Working Through a Nanobody Interface on a SnoaL-like Protein

The target is a SnoaL-like domain-containing protein from Streptomyces. Proteins of this family typically fold around a cone-shaped pocket. The binder is a nanobody of 121 residues. The structures and the binding effects described here are all computed, not measured, so whether any of these designs really binds is unknown.

Target sequence: MTVPTSREVLEGFLSALQAHGARQAFERYAVEDYVQHNPNAGKGREGAIAYLEEEAAKGGRATVKRIIGDGEMVALHLHMEFADGSPDLAIVDIWRVENGKLVEHWGVAQEISKASVSAMF

Starting nanobody: QVQLVESGGGLVQAGGSLRLSCAASGFTSNILMTRWYRQAPGKEREWVAAIFIPSGNTYYADSVKGRFTISRDNAKNTVYLQMNSLKPEDTAVYYCNVITNSGFIAFAQYWGQGTQVTVSA

In silico complex, binder last:
């Protein structure tokens, strides 16, 4: 059996999020001591689950624009729309994958500016 | 330790004004956006206004456009909501919400404890 690529791991995680919710997706695809490079977020896998469960309860739409995988690393570029009508965001999430599991994450979010010379996506 | 402290709530007669403050402290990542939400008894929490901290761009829910103004004082790490021409239907607990520019799959977000606004007829 071949080890899944980092892209395949991320795609499986995203599919599980959509079908089964944050807890099942993280328990399936992320290590317990999962590292998140946002010092204001909750710790480990449980912190990530808590944030996503809270967001899912509010609704909204995340549209995948690009997935780029390269070795252990995979990046997700997405457009976030909030159901409550607050302003949209452009988001890039980056993960490091080891042994078929998400182990480490970085992310950035950016205002979608109307003044941009080029389209944001 | 991250803290968001709302203040400025109180009792005011219809047609009056209040200014709410949201003081942020303990953030190690840059704040991307501060939002105001409100929740009336028996209703879902609703988005009211937002300001992007880097750009200063502001956004409003239709129900408050022209009456409410969100602004920032970056030196004090504080965001304000000036509420004019208040109506009894503006009665709610008002919550400050912060989104940092370092997110995870979604953005990292933080909530204050809320401040009560009561508008009497």
């Amino acid at each position: 059996m071949t080890v899944p690529t980092s892209r395949e791991v991320l795609e499986g995680f995203l599919s599980a999020l959509q079908a089964h919710g944050a807890r099942q997706a993280f328990e399936r695809y992320a290590v317990e001591d999962y590292v998140q490079h946002n010092p204001n977020a909750g710790k480990g896998r449980e912190g990530a689950i808590a944030y996503l469960e809270e967001e899912a309860a509010k609704g909204g739409r995340a549209t995948v624009k690009r997935i780029i995988g390269d070795g252990e690393m995979v990046a997700l570029h997405l457009h976030m729309e909030f159901a409550d009508g607050s302003p949209d965001l452009a988001i890039v999430d980056i993960w490091r994958v080891e042994n078929g599991k998400l182990v480490e994450h970085w992310g950035v979010a950016q205002e979608i500016s109307k003044a941009s010379v080029s389209a944001m996506f | 330790q991250v803290q968001l402290v709302e203040s400025g709530g109180g009792l005011v007669q219809a047609g009056g004004s209040l200014r709410l403050s949201c003081a942020a402290s303990g953030f190690t990542s840059n704040i991307l956006m501060t939002r105001w939400y409100r929740q009336a008894p028996g209703k879902e929490r609703e988005w009211v206004a937002a300001i992007f901290i880097p750009s200063g761009n502001t956004y409003y829910a239709d129900s408050v456009k022209g009456r409410f103004t969100i602004s920032r004082d970056n030196a004090k790490n504080t965001v304000y909501l000036q509420m004019n021409s208040l109506k009894p239907e503006d009665t709610a607990v008002y919550y400050c919400n912060v989104i940092t520019n370092s997110g995870f799959i979604a953005f990292a977000q933080y909530w204050g404890q809320g401040t009560q606004v009561t508008v009497s007829a």

Both chains are numbered sequentially, so the nanobody numbers follow no antibody scheme.

The site has three parts. One is a greasy, partly aromatic pocket that includes the target's F13, L17, L52 and W95, with D93 and H105 close by. The second is a polar loop around N38 and N40. The third is an outer rim running from D84 to L89, with E111 and K114 near it. In the starting model, the binder's CDR3 reaches the pocket and the polar loop, while CDR1, CDR2 and some framework residues cover the rim. F52 packs on the target's P87, L89 and E111, R35 hydrogen-bonds to S86, and F104 and I105 both touch W95.

Each round makes one or more replacements in the current lead. Try to guess each result before reading the answer.

Q: We introduce T28S/F107W, one replacement in CDR1 and one in CDR3. What happens to predicted binding?
A: It stays about level by prediction, so the starting design remains the current lead. S28 only grazes the target's P39, as T28 did. F107 packs on E55, M80, F82 and L89; W107 gives up that packing and has a backbone hydrogen bond to Y51. Perhaps the new bond offsets the lost packing.

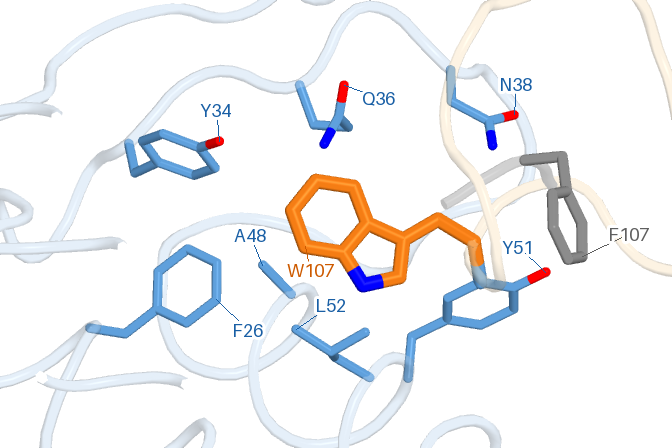
Close-up of F107W, with the old side chain gray, the new one orange and target residues, including Q36, N38, Y51 and L52, blue. Throughout, dashed lines are the polar contacts of just the one model drawn; the description keeps to bonds found in a majority of the models.

Q: A50V/Y59W alters two CDR2 residues facing the rim. Is the variant predicted to be a tighter or a looser binder than the current lead?
A: Looser, the model predicts, and neither replacement is kept. V50 still packs on the target's P87. Y59 packs on P87 and hydrogen-bonds to E111; W59 packs on P87 and K114 without that bond. Nearby, M33 shifts from P87 to F82 and L89. The bulkier V50 may crowd the rim, though the pair was not separated.

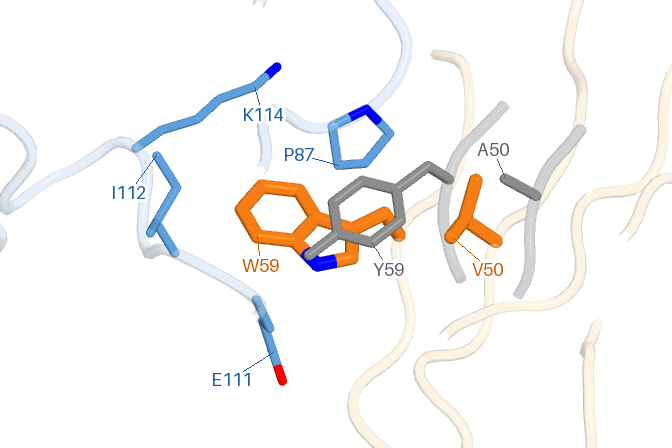
Close-up of Y59W and A50V beside the target's P87, E111, I112 and K114.

Q: Now take I105F/A108N, both in CDR3. Is this variant expected to hold on to the target more tightly?
A: Seemingly yes: it is predicted to bind better, and both replacements carry forward. I105 packs on the target's W95 and has a backbone hydrogen bond to D93. F105 trades that bond for packing on F13, F26, L52 and W95. A108 merely grazes N38, whereas N108 hydrogen-bonds to it and packs on Y51. A likely reason is that an aromatic ring suits the greasy pocket and a polar side chain suits N38, but the two shares cannot be told apart.

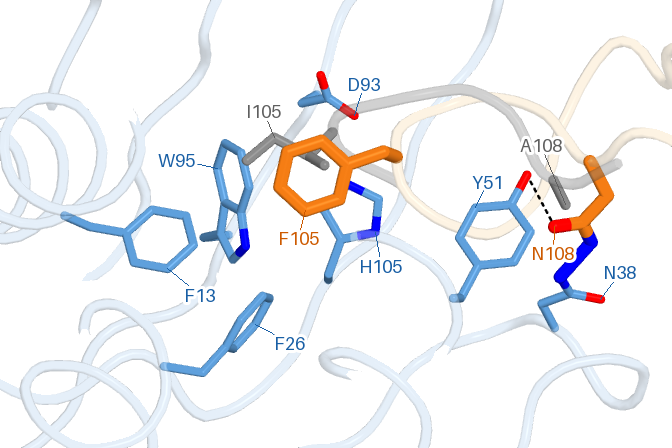
Close-up of I105F and A108N, with target residues including F13, F26, N38 and W95.

Q: F52E/Y59L changes CDR2 and N101D/F105L changes CDR3, all in one variant. Can it out-bind the current lead in the prediction?
A: No, it is predicted to fall far short, and the lead stands. F52 had packed on the target's P87, L89 and E111, Y59 on P87 and K114, and F105 in the pocket, while N101 paired backbone to backbone with A109. The model gives no trustworthy placement for the variant, so its contacts explain nothing. One plausible cost is E52's negative charge near E111, which is also negative.

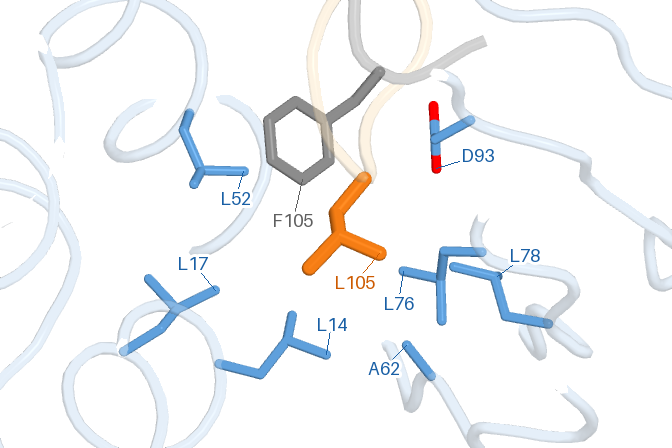
Close-up of F105L, with target residues including L17, L52, L76 and D93.

Q: S102G/A106S/N108L/Q109N makes four replacements along CDR3. Does the model expect a better binder?
A: No, it is predicted to be no different, so none is adopted. S106 keeps A106's packing on the target's I91, G107 and V108, and its side chain adds hydrogen bonds to D93 and to the backbone of V92 and V108. L108 loses the bond to N38 but packs on N40, A41 and Y51. N109 keeps a bond to E55, and G102 has a backbone bond to N38. Gains and losses may simply cancel.

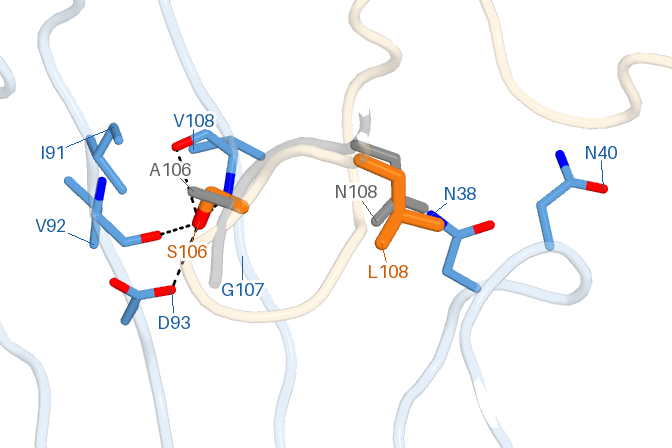
Close-up of A106S and N108L, with target residues including N38, N40, D93 and V108.

Q: With T100K/A106S in CDR3, is the variant predicted to be a weaker binder than the current lead, or a stronger one?
A: Stronger, most likely, and both replacements join the lead. Residue 100 has no steady contact with the target as either T or K. At 106 the chain settles differently: A106 packs on the target's I91, G107 and V108, while S106 packs on Q36 and N38 with a backbone hydrogen bond to N38. F104 also gains packing on A62. The small, polar S106 plausibly suits the polar loop, but K100's share is unknown.

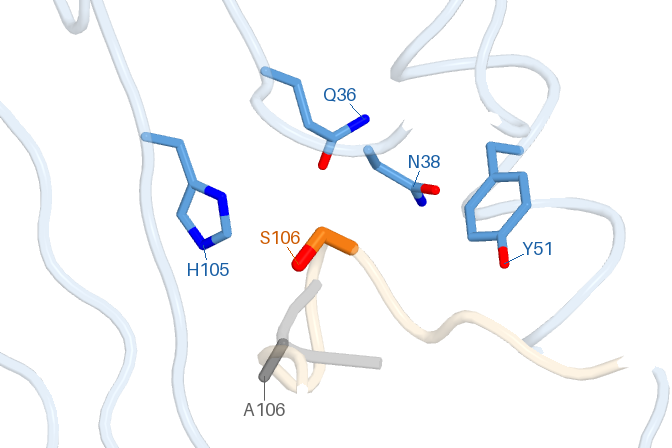
Close-up of A106S, with the target's Q36, N38, Y51 and H105.

Q: We introduce F52H/F105I, the first in CDR2 and the second in CDR3. What happens to predicted binding?
A: It drops a long way in the prediction, and the lead is unchanged. F52 packs on the target's P87, L89 and E111. F105 now packs on F13, L17, L52, D93, W95 and H105, with a backbone hydrogen bond to D93. Neither new residue has a reliable modelled position. Isoleucine has no aromatic ring, which may cost it in this pocket.

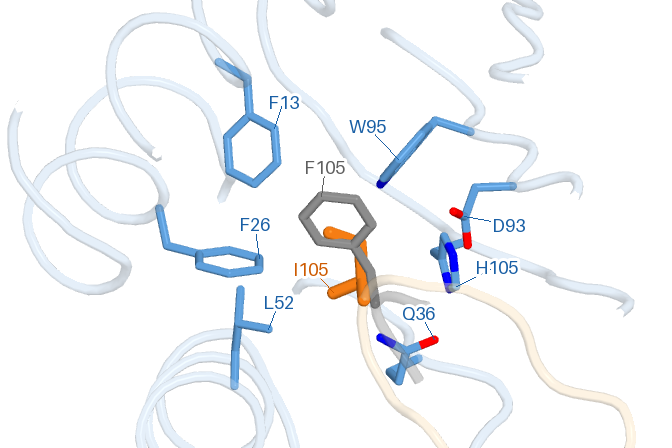
Close-up of F105I, with target residues including F13, L52, D93 and W95.

Q: F52W in CDR2 is joined by I99L/N101S/Y110N in CDR3. Is this variant's modelled hold tighter or looser than the current lead's?
A: Tighter, according to the model, and all four replacements are kept. W52 holds F52's contacts with the target's P87, L89 and E111 and adds Q110. L99 packs on L89 where I99 packed on F82. S101 keeps N101's hydrogen bond to the backbone of A109, and N110 keeps Y110's bond to N40 without its packing. The larger aromatic surface of W52 is a reasonable source of the gain, but nothing isolates it.

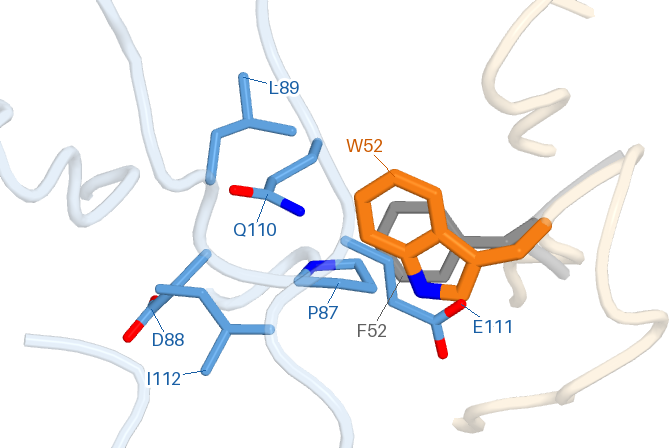
Close-up of F52W, with target residues including P87, L89, Q110 and E111.

Q: R35Y alters CDR1 and G103N alters CDR3. Is the variant expected to hold on more tightly?
A: Seemingly not; its predicted grip loosens badly, and the lead stays. R35 hydrogen-bonds to the target's S86. G103 sits very close to Y51, I91, D93, G107 and V108. The variant has no dependable modelled pose, but N103 adds a side chain where glycine has none, and there may be no room for it.

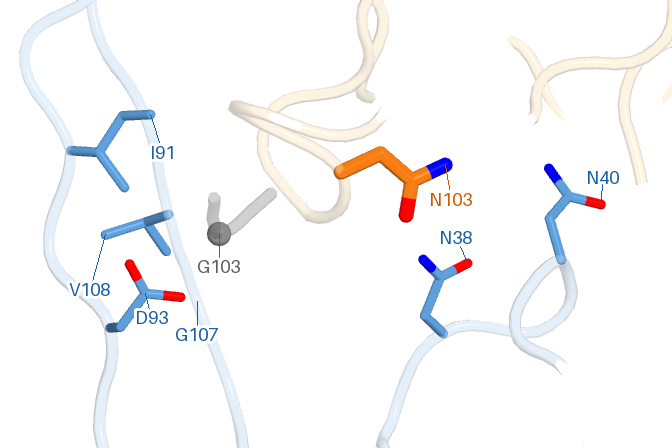
Close-up of G103N, with target residues including I91, D93, G107 and V108.

Q: M33K/R35G in CDR1 comes with S101T/S106T in CDR3. Can this variant out-bind the current lead in the prediction?
A: No, it is predicted to be far weaker, and nothing is kept. K33 only skims the target's P87, on which M33 packs, and G35 loses R35's hydrogen bond to S86. Y37 and W47 lose D84 as well. T101 keeps the bond to the backbone of A109, while T106 loses the side-chain bonds to Q36 and N38. Glycine has no side chain to replace R35's bond, which may be part of the cost.

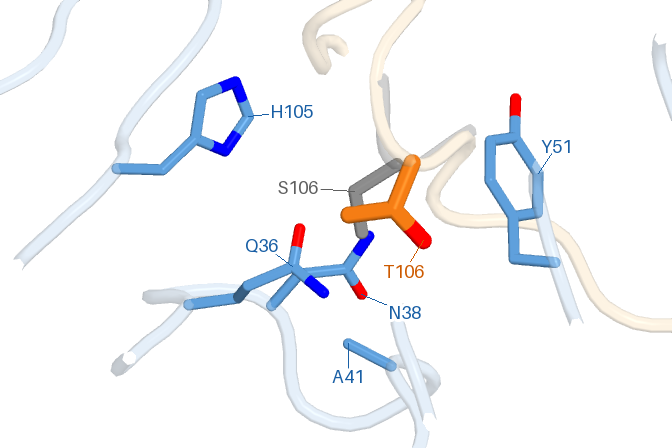
Close-up of S106T, with target residues including Q36, N38, A41 and Y51.

Q: F105L/F107Y changes two aromatic residues of CDR3. Does the model expect a better binder?
A: No, a much worse one by prediction, and the lead holds. L105 still packs on the target's F13, L52 and W95 but loses L17, D93 and H105, and its backbone hydrogen bond moves from D93 to Q36. Y107 loses packing on Y51, L89 and I91. Leucine's lack of a ring is a likely handicap, though the loss may be shared with Y107.

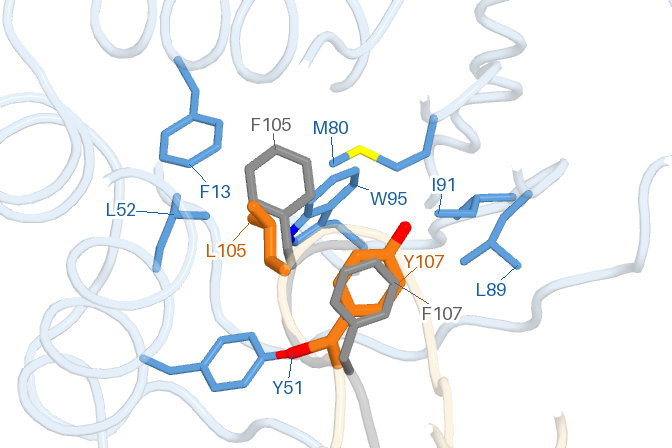
Close-up of F105L and F107Y, with target residues including F13, Y51, L52 and W95.

Q: F105Y/S106T touches two neighbors in CDR3. Is the variant predicted to be weaker than the current lead, or stronger?
A: Far weaker, most likely, so F105 and S106 stay. F105 fills the greasy pocket, and S106 hydrogen-bonds to the target's Q36 and N38. The model cannot place the variant with confidence, so contacts don't settle the cause. Tyrosine keeps the ring but brings a polar hydroxyl, which may be unwelcome there.

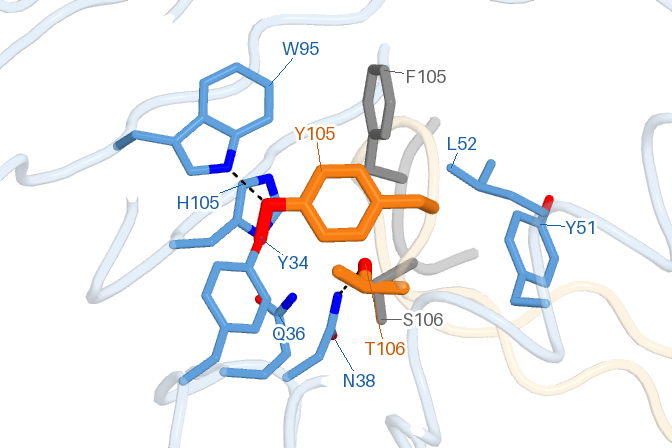
Close-up of F105Y and S106T, with target residues including Q36, N38, L52 and W95.

Q: We introduce S101D/S102A/S106G/F107W, all in CDR3. What happens to predicted binding?
A: It decreases greatly in the prediction, and the lead is untouched. W107 is well connected, with hydrogen bonds to the target's N40, Y51 and E55 and packing on F82, L89 and I91. Elsewhere, D101 loses the bond to the backbone of A109, G106 loses the side-chain bonds to Q36 and N38, and R35 loses S86. Those lost polar contacts may outweigh what W107 offers.

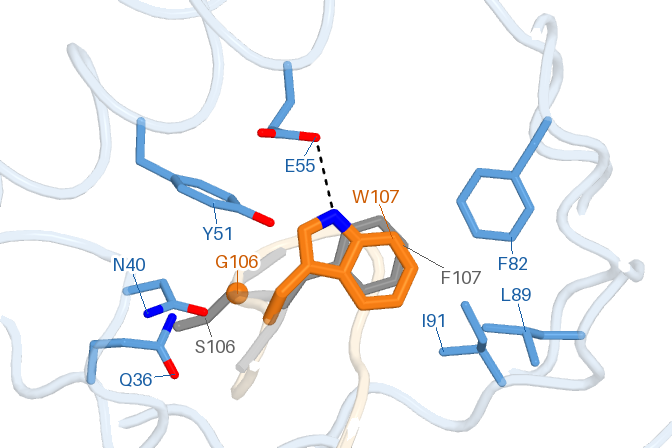
Close-up of F107W and S106G, with target residues including Q36, N40, Y51 and E55.

Q: A50H sits in CDR2 and S101G in CDR3. Is this variant predicted to be tighter or looser than the current lead?
A: Much looser, the model expects, and neither replacement is kept. A50 packs on the target's P87, and S101 hydrogen-bonds to the backbone of A109. The variant's pose is too uncertain to read. Still, G101 has no side chain to make that bond, and H50 is a good deal bulkier than alanine.

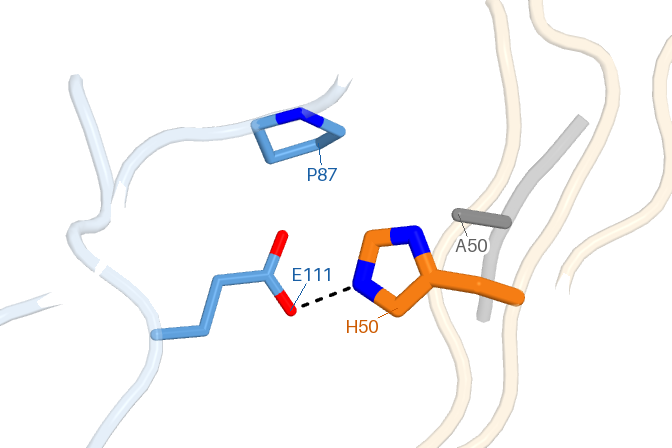
Close-up of A50H, with the target's P87 and E111.

Q: S102G/N108A trims two CDR3 side chains. Is the variant expected to hold on to the target more tightly?
A: Seemingly not; its predicted grip is far looser, and the lead remains. N108 packs on the target's N38 and hydrogen-bonds to N40; A108 only packs on N40. G102 grazes much the same residues as S102. Other bonds go too, from S101 to A109 and from S106 to Q36. Alanine cannot form N108's side-chain bond, which may explain part of the drop.

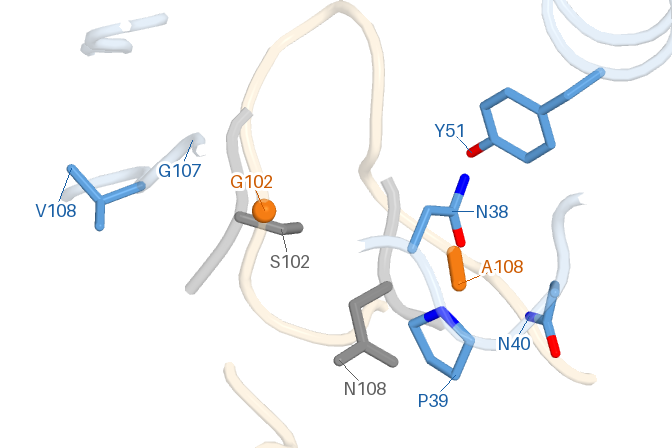
Close-up of N108A and S102G, with target residues including N38, N40, G107 and V108.

Q: T58W in CDR2 is paired with F105Y in CDR3. Can this variant out-bind the current lead in the prediction?
A: No, it falls far short in the prediction, and neither is adopted. T58 barely meets the target's K114, and W58 has no steady contact. Y105 keeps L17, L52, D93 and W95 and the backbone hydrogen bond to D93, but swaps F13 and H105 for L14 and L76. With so much retained, the contacts don't fully explain the size of the drop; the added hydroxyl in a greasy pocket is one possibility.

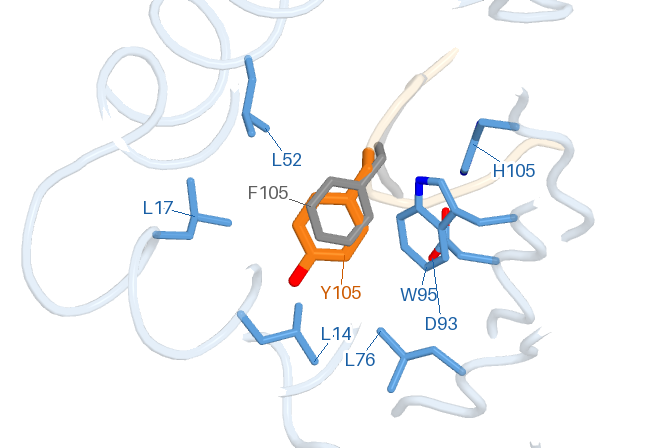
Close-up of F105Y, with target residues including L14, L17, L76 and W95.

Q: A50D/N57Q in CDR2 meets S101G/F104R in CDR3. Does the model expect a better binder?
A: No, a far worse one by prediction, so the lead stands. F104 packs on the target's L52, A62, L78, M80 and I91. N57 hydrogen-bonds to E111, A50 packs on P87, and S101 bonds to A109. No reliable pose shows what replaces these contacts. R104 would put a positive charge among greasy side chains, a probable penalty.

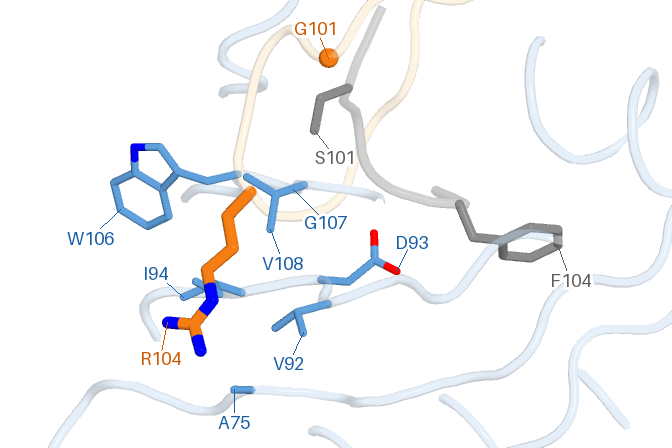
Close-up of F104R and S101G, with target residues including V92, D93, G107 and V108.

Q: F105V/N110H makes two replacements in CDR3. Is the variant predicted to be weaker than the current lead, or stronger?
A: Much weaker, most likely, and the lead is kept. V105 packs on the target's F26, W95 and H105 but loses F13, L17, L52 and the backbone hydrogen bond to D93. H110 keeps the bond to N40 and also packs on it. Valine is probably too small to fill the space F105 occupies.

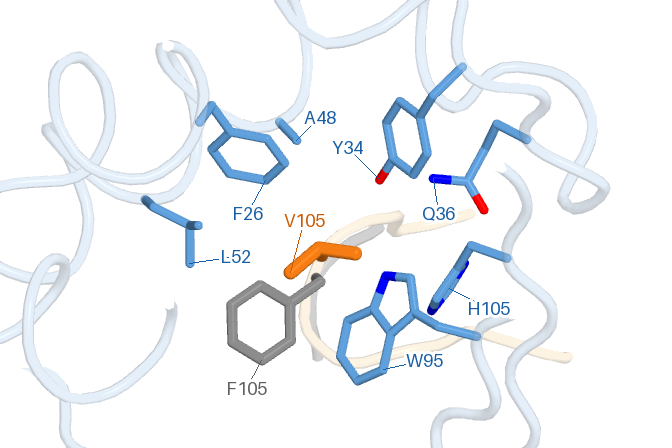
Close-up of F105V, with target residues including F26, L52, W95 and H105.

The overall best is therefore the lead formed by F52W/I99L/N101S/Y110N on top of I105F/A108N and T100K/A106S. It is predicted to bind far more tightly than the starting design.

Final nanobody: QVQLVESGGGLVQAGGSLRLSCAASGFTSNILMTRWYRQAPGKEREWVAAIWIPSGNTYYADSVKGRFTISRDNAKNTVYLQMNSLKPEDTAVYYCNVLKSSGFFSFNQNWGQGTQVTVSA

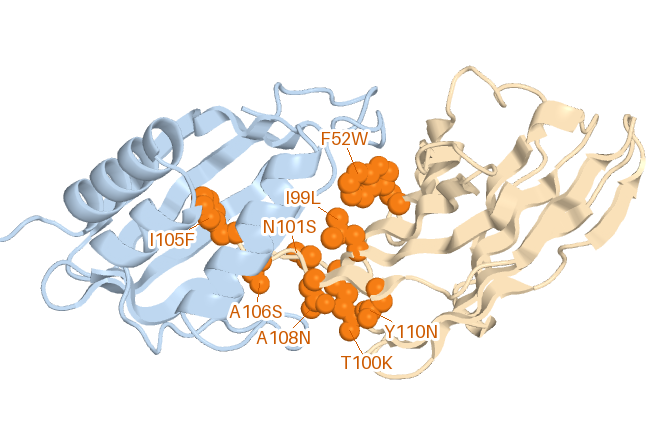
The whole final complex, with the target pale blue, the binder pale orange and the side chains that differ from the start shown as orange spheres.

What does this target want from a binder? The predictions favor a large aromatic residue at each of two places. In the pocket, F105 packs against the target's F13, L17, L52 and W95. I, L, V and Y there all came with large predicted losses when they replaced F, though always alongside other changes. On the rim, W52 covers P87, L89, Q110 and E111, and the variants with E or H at 52 fared far worse. F104 belongs with the greasy residues L52, A62, L78, M80 and I91, and a charge there looks risky.

Around the polar loop, small polar side chains seem to fit. S106 bonds to Q36 and N38, and the variants with T or G in its place did much worse. N108 bonds to N40, and the variant with A fell far, although L tied in an earlier mixed round. S101 bonds to the backbone of A109; D, G and T there all appeared in much weaker variants, even though T kept the bond.

Elsewhere, the predictions favor keeping A50 small against P87, R35 bonded to S86, and G103 free of a side chain. F107 is less clear: W tied once, then appeared in a much weaker mixture. Since every round combined replacements, these are preferences to test one at a time, not settled rules.